User: What chemical problem does this site on the glutaredoxin from Candidatus Woesearchaeota archaeon pose for an 80-residue minibinder?

Target: MVHNITLYQFEDCPFCAKVRAKLEELNLEYEKVNVSRDREDETRVVLREKSNVSTVPVIDIDGEFIGDSDPIIQKLESMG

Starting binder: SEEEKKARVKKEVKAIAADLKARLEKIPGLSPKGRKLLNNDIDDFKEQAIREGAKYTYAELKADGELMFNNSAEIQKALQ

Here is the predicted structure of the unmutated complex.
């Protein structure tokens, strides 16, 4: 089964690194999008609206937006 | 208890964030924009670590915070 996965993140975010490590462990292909560090940026606002968190990481799996590294990792483990 | 772990991580992460902000103030020659963005990065780490940090030790949280800070500070120094 092929999933459409996009990870919204920062390269130096420690919790984002945990999600990246899980994606690679499970050999899941994904698009990585580095977001603005400005919380007022339009992309950050949309992510907050869709995921209900104001920080990264946020993942989009087939249109489902999930925030925070623990819920993301739990979801990824259910797919692998 | 779960409440004790959450209180512990909140206290520890606040201390880590306060130390990083003190270090930020001492960086010579950093532009106002660079200081703002680095401050935002510290706040993002603080919020995330308070929400998800209970399963990590103080040493792990401190190491994560310092790695984030050092990388982010290096980026801002290079951009000015």

Expert: A binder has to cover nonpolar groups while satisfying the charges around them. The target presents F10, P14 and F15 among acidic D12, D68 and D70 and basic K18, R37, R39 and R44. All structures and effects here are predicted; none comes from measurement.

User: Give me a call on the first trial, E to R at position 52 of the binder: keep, cut, or indifferent?

Expert: Cut; predicted binding worsens. In helix 2, E52 rests against target F15 and hydrogen-bonds to target S69 and the backbone of S69 and D70. Arginine might seem a better match for the nearby acids, but it yields no reliable pose, perhaps because it cannot accept those hydrogen bonds.

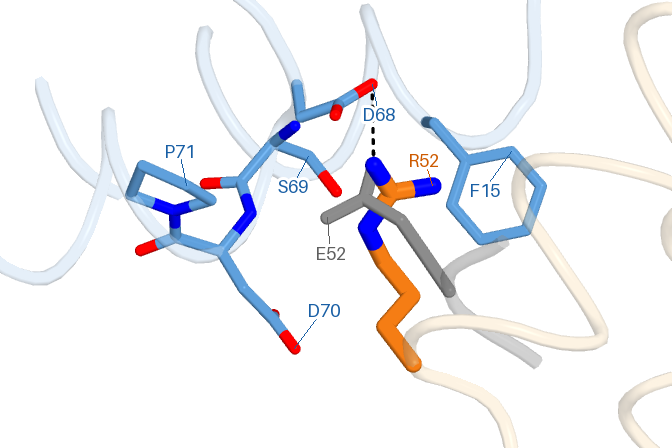
E to R at position 52 near target F15, S69 and D70, with the old side chain gray, the new one orange and target residues blue. Dashes in these pictures mark polar contacts in a single prediction; the text follows the consensus of the predictions, so the two can differ.

User: Before I order F to P at position 45 together with E to R at position 52, does the pair hurt binding?

Expert: Yes, predicted binding suffers badly, and no dependable pose emerges. Binder F45 normally covers target P14 and F15. Since the pair fares worse than R52 alone, proline probably adds damage by removing the ring and disturbing helix 2.

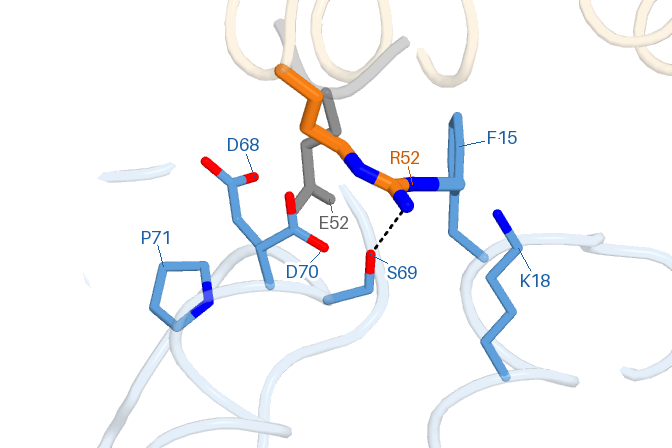
E to R at position 52 in the double mutant, near target F15, D68 and D70.

User: What does Q to W at position 48 do to affinity?

Expert: It reduces predicted affinity. Binder Q48, in helix 2, touches target F15 and hydrogen-bonds to target T55. With tryptophan the placement becomes uncertain; the ring may be too bulky here.

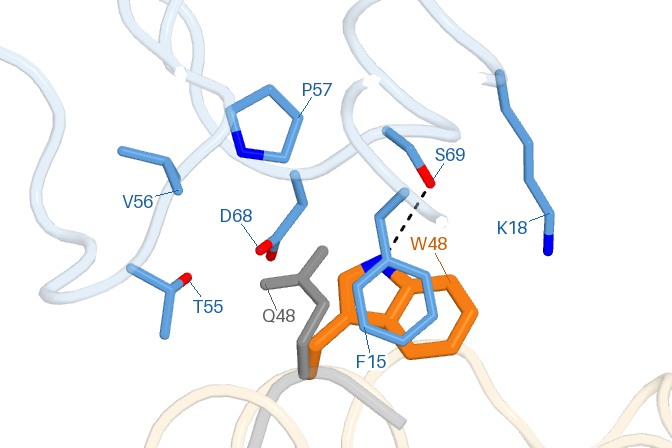
Q to W at position 48, near target F15, T55 and V56.

User: Is K to E at position 55 likely to hurt the interaction?

Expert: Yes, it is expected to. This binder loop lysine forms a salt bridge with target D70. Glutamate gives no trustworthy pose, plausibly because attraction becomes repulsion.

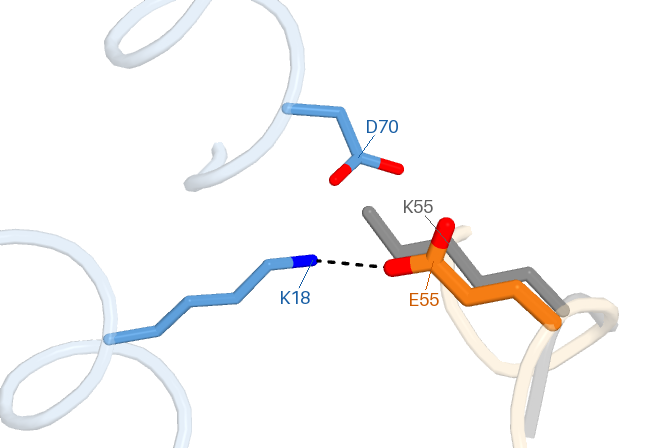
K to E at position 55, near target K18 and D70.

User: Keep or cut D to I at position 44?

Expert: Indifferent; predicted binding is flat, so the starting design remains the running best. Binder D44, in helix 2, forms salt bridges with target R39 and R44. Isoleucine instead lies against target F10, R39 and T55, and that packing apparently offsets the lost charge pairing.

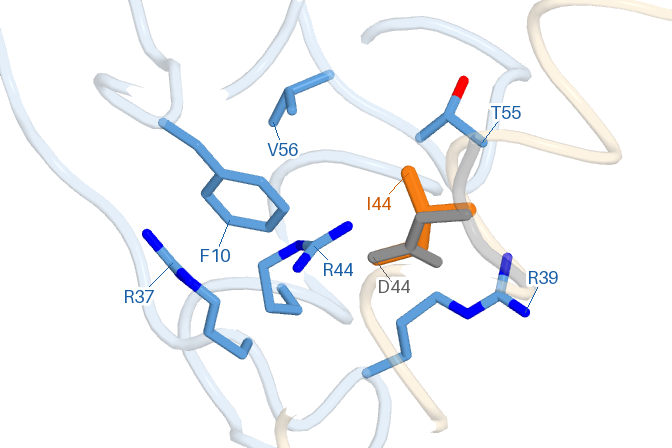
D to I at position 44, near target F10, R39, R44 and T55.

User: Before Q to N at position 48 goes on the order sheet, does it hurt binding?

Expert: No, it is predicted to help greatly, and this becomes the running best. Asparagine keeps the contact with target F15 and the hydrogen bond to T55, while also nestling against T55 and bonding to the V56 backbone. The shorter amide seems to fit more closely. Elsewhere, binder L37 and N40 reach target R37, though binder M68 leaves target P14.

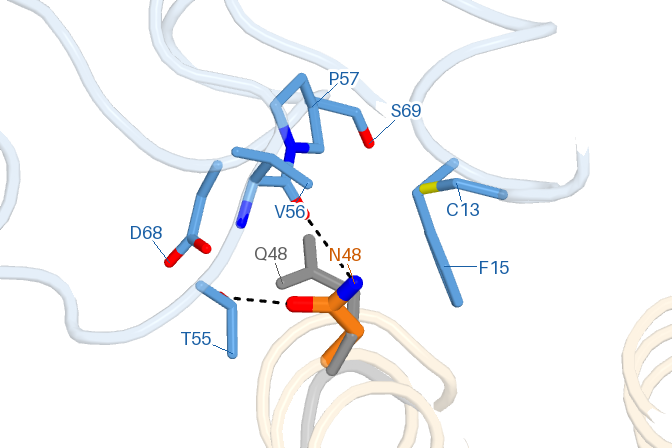
Q to N at position 48, near target F15, T55 and V56.

User: How does E to D at position 47 affect affinity?

Expert: It leaves predicted affinity about the same and is not adopted. This helix 2 acid loses its hydrogen bond to target S54 and its contact with T55 but keeps the salt bridge to R39, suggesting that the charge matters most.

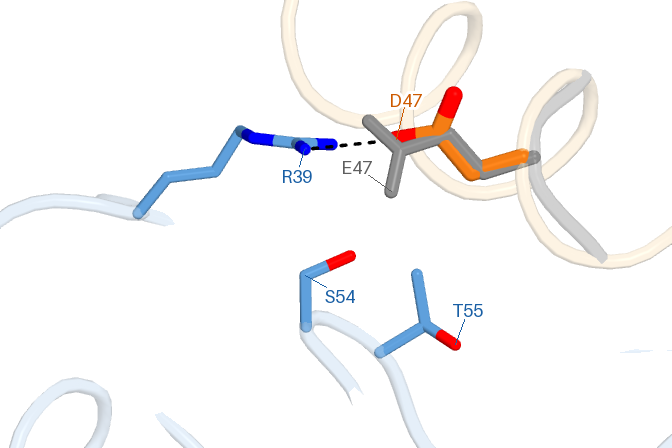
E to D at position 47, near target R39, S54 and T55.

User: Is L to M at position 38 likely to hurt?

Expert: No, the modelled interaction stays much the same, and leucine remains. Either side chain only grazes target R37 from helix 2.

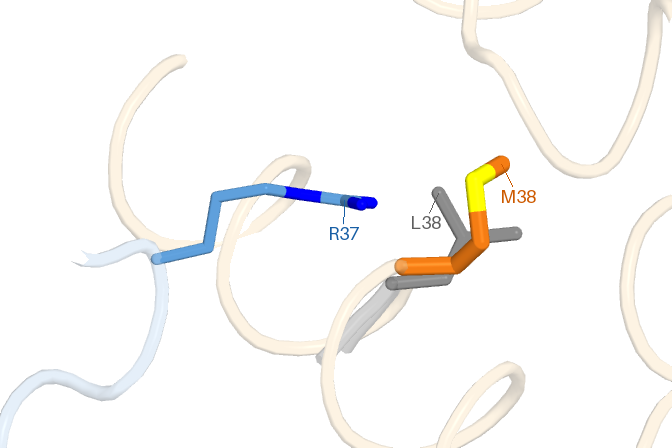
L to M at position 38, near target R37.

User: What is your call on D to E at position 44?

Expert: Keep; predicted binding improves, giving a new running best. Glutamate holds the salt bridge to target R44 and the contact with T55, trades the R39 bridge for packing, and hydrogen-bonds to the V56 backbone. The extra methylene probably supplies the reach. Binder M68 also returns to target P14.

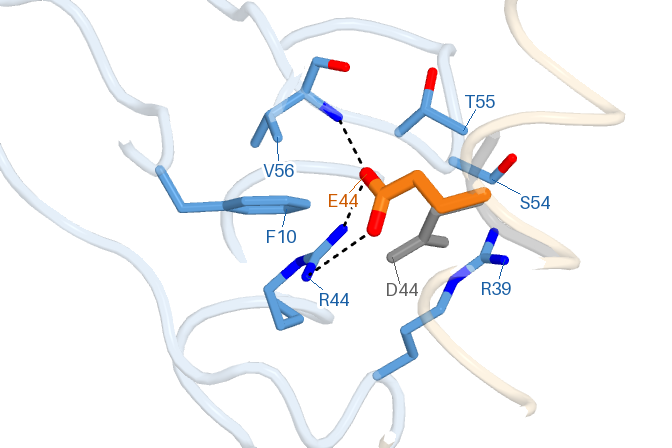
D to E at position 44, near target R39, R44, T55 and V56.

User: Before I order Y to G at position 56, does it hurt binding?

Expert: Yes, predicted binding suffers severely. This binder loop tyrosine leans on target K18, whereas glycine makes no lasting contact. Binder D64 also loses its salt bridge to K18, so the ring may help organize that corner.

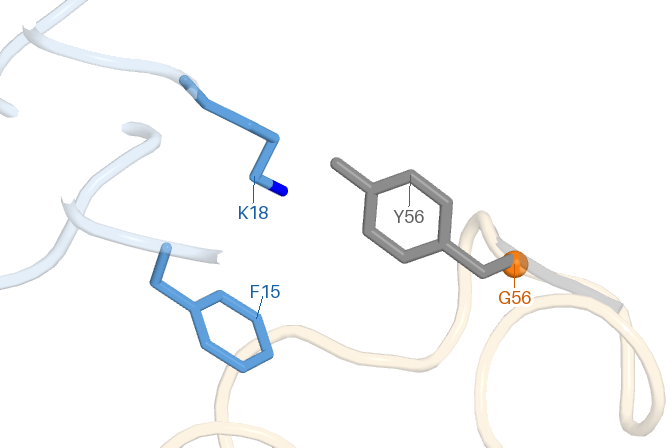
Y to G at position 56, near target F15 and K18.

User: What do F to N at position 45 and E to I at position 52 together do to affinity?

Expert: They sharply reduce predicted affinity, leaving no reliable pose. The binder gives up both the ring over target P14 and F15 and the hydrogen-bonding group beside target S69. This trial cannot divide the blame.

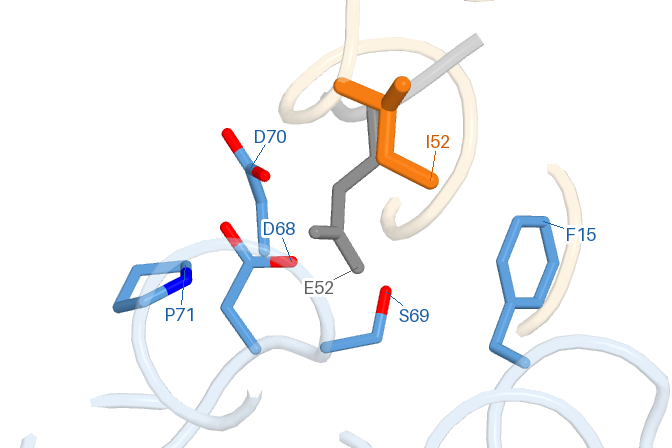
E to I at position 52 in the double mutant, near target F15, S69 and D70.

User: Is E to Q at position 47 likely to hurt?

Expert: Yes, the predicted interaction weakens. Glutamine preserves the contacts with target S54 and T55, but the salt bridge to R39 becomes a plain hydrogen bond. Taken with the aspartate result, this implies that charge matters more than length.

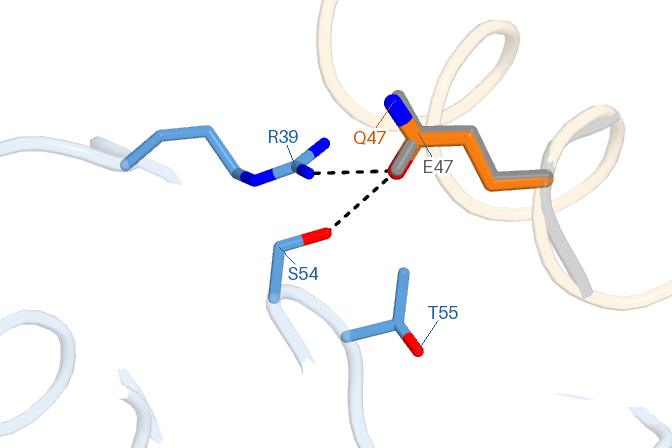
E to Q at position 47, near target R39, S54 and T55.

User: Keep, cut or indifferent on F to I at position 45?

Expert: Cut; predicted binding is far worse. Phenylalanine covers target P14 and F15, while isoleucine only brushes F15. Binder D47 is not in this design; its E47 loses the hydrogen bond to target S54, and its N48 loses the one to T55. A broad ring seems necessary to seat the helix.

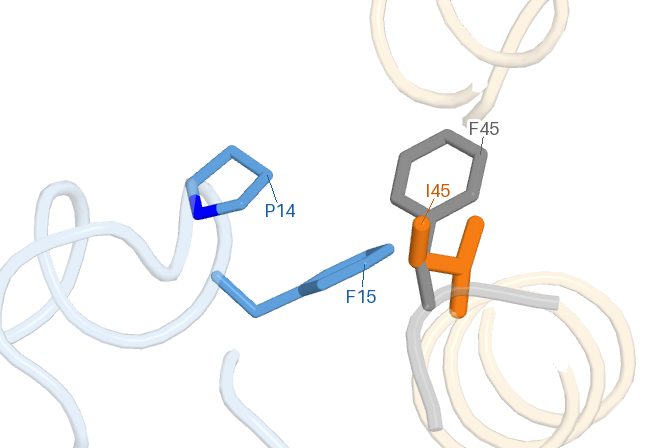
F to I at position 45, near target P14 and F15.

User: Before I list D to Y at position 41, does it hurt binding?

Expert: No, it is predicted to be essentially neutral, so the running best stands. In helix 2, aspartate forms a salt bridge with target R37. Tyrosine instead contacts target F10, D12 and R37 and hydrogen-bonds to D12 and the C13 backbone. Losses may cancel these gains, as binder E47 releases target S54 and binder E52 leaves target F15.

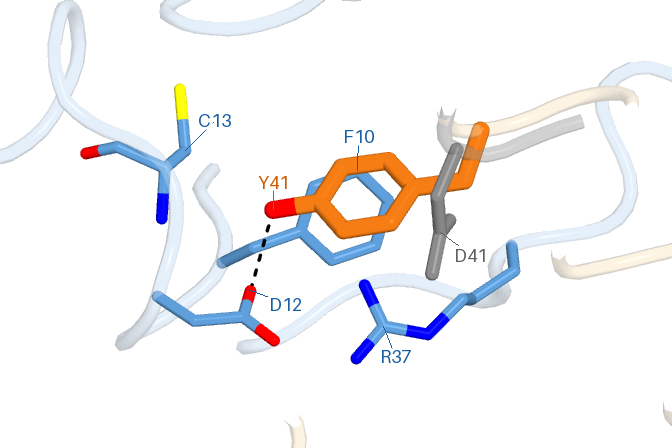
D to Y at position 41, near target F10, D12, C13 and R37.

User: What do D to T at position 41 and E to D at position 47 do to affinity?

Expert: They raise predicted affinity, and both enter the running best. Threonine replaces the salt bridge to target R37 with a hydrogen bond and sits against F10 and R37. Binder D47 keeps only its bridge to target R39. That mutation was neutral in an earlier background, which hints at threonine, but T41 is never tested alone.

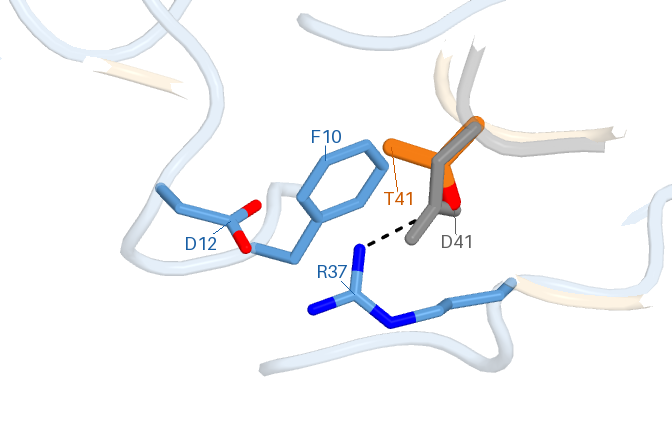
D to T at position 41 in the double mutant, near target F10, D12 and R37.

User: Is Q to L at position 76 likely to hurt?

Expert: No, the predicted interaction hardly changes, and the mutation is not retained. In helix 4, glutamine has no stable target contact, and leucine just skims target R37. Binder S72 and I75 gain contacts with target D12, while binder L38 and T41 stop packing against R37, a seemingly even trade.

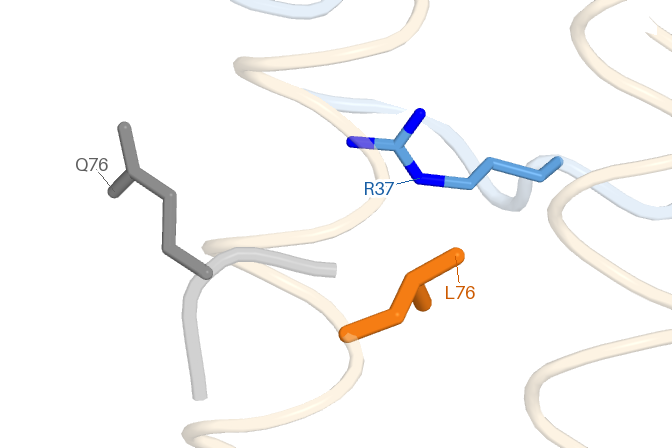
Q to L at position 76 near target R37, with the old binder overlaid on the new pose.

User: And your call on S to A at position 72 with Q to L at position 76?

Expert: Indifferent; predicted binding is flat, and neither is carried forward. The binder's loop serine lightly touches target D12 and R37. Alanine settles against D12 and leucine against R37, but binder L38 and T41 again lose their packing there.

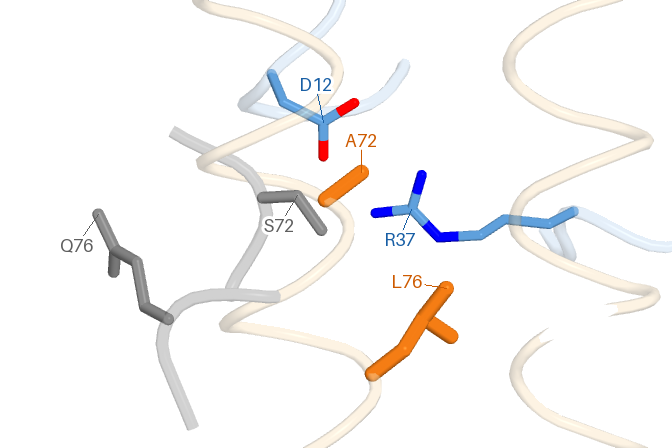
S to A at position 72 and Q to L at position 76, near target D12 and R37.

User: Which design is best overall?

Expert: The one carrying T41, E44, D47 and N48. It is predicted to bind far better than the start, with a confidently modelled interface.

Final binder: SEEEKKARVKKEVKAIAADLKARLEKIPGLSPKGRKLLNNTIDEFKDNAIREGAKYTYAELKADGELMFNNSAEIQKALQ

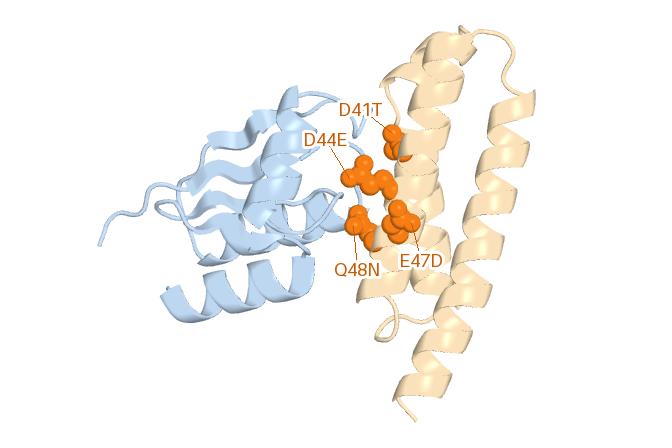
The final complex, with the target pale blue, the binder pale orange and side chains that differ from the start as orange spheres.

User: So what does this target want from a binder?

Expert: The predictions favor an interface carried by helix 2, with aromatic F45 over target P14 and F15. They favor a compact amide at 48 and a long acid at 44, both reaching the target's V56 backbone. Position 47 prefers a negative charge for target R39, and threonine at 41 suits target F10 and R37, at least alongside D47. Binder E52 is worth keeping for its hydrogen bonds despite the neighboring acids, as are K55 for target D70 and Y56 for target K18.

They disfavor losing the ring at 45 or 56, tryptophan at 48, a neutral amide at 47, and charge reversal at 52 or 55. The mutations tried at 38, 72 and 76 make little predicted difference.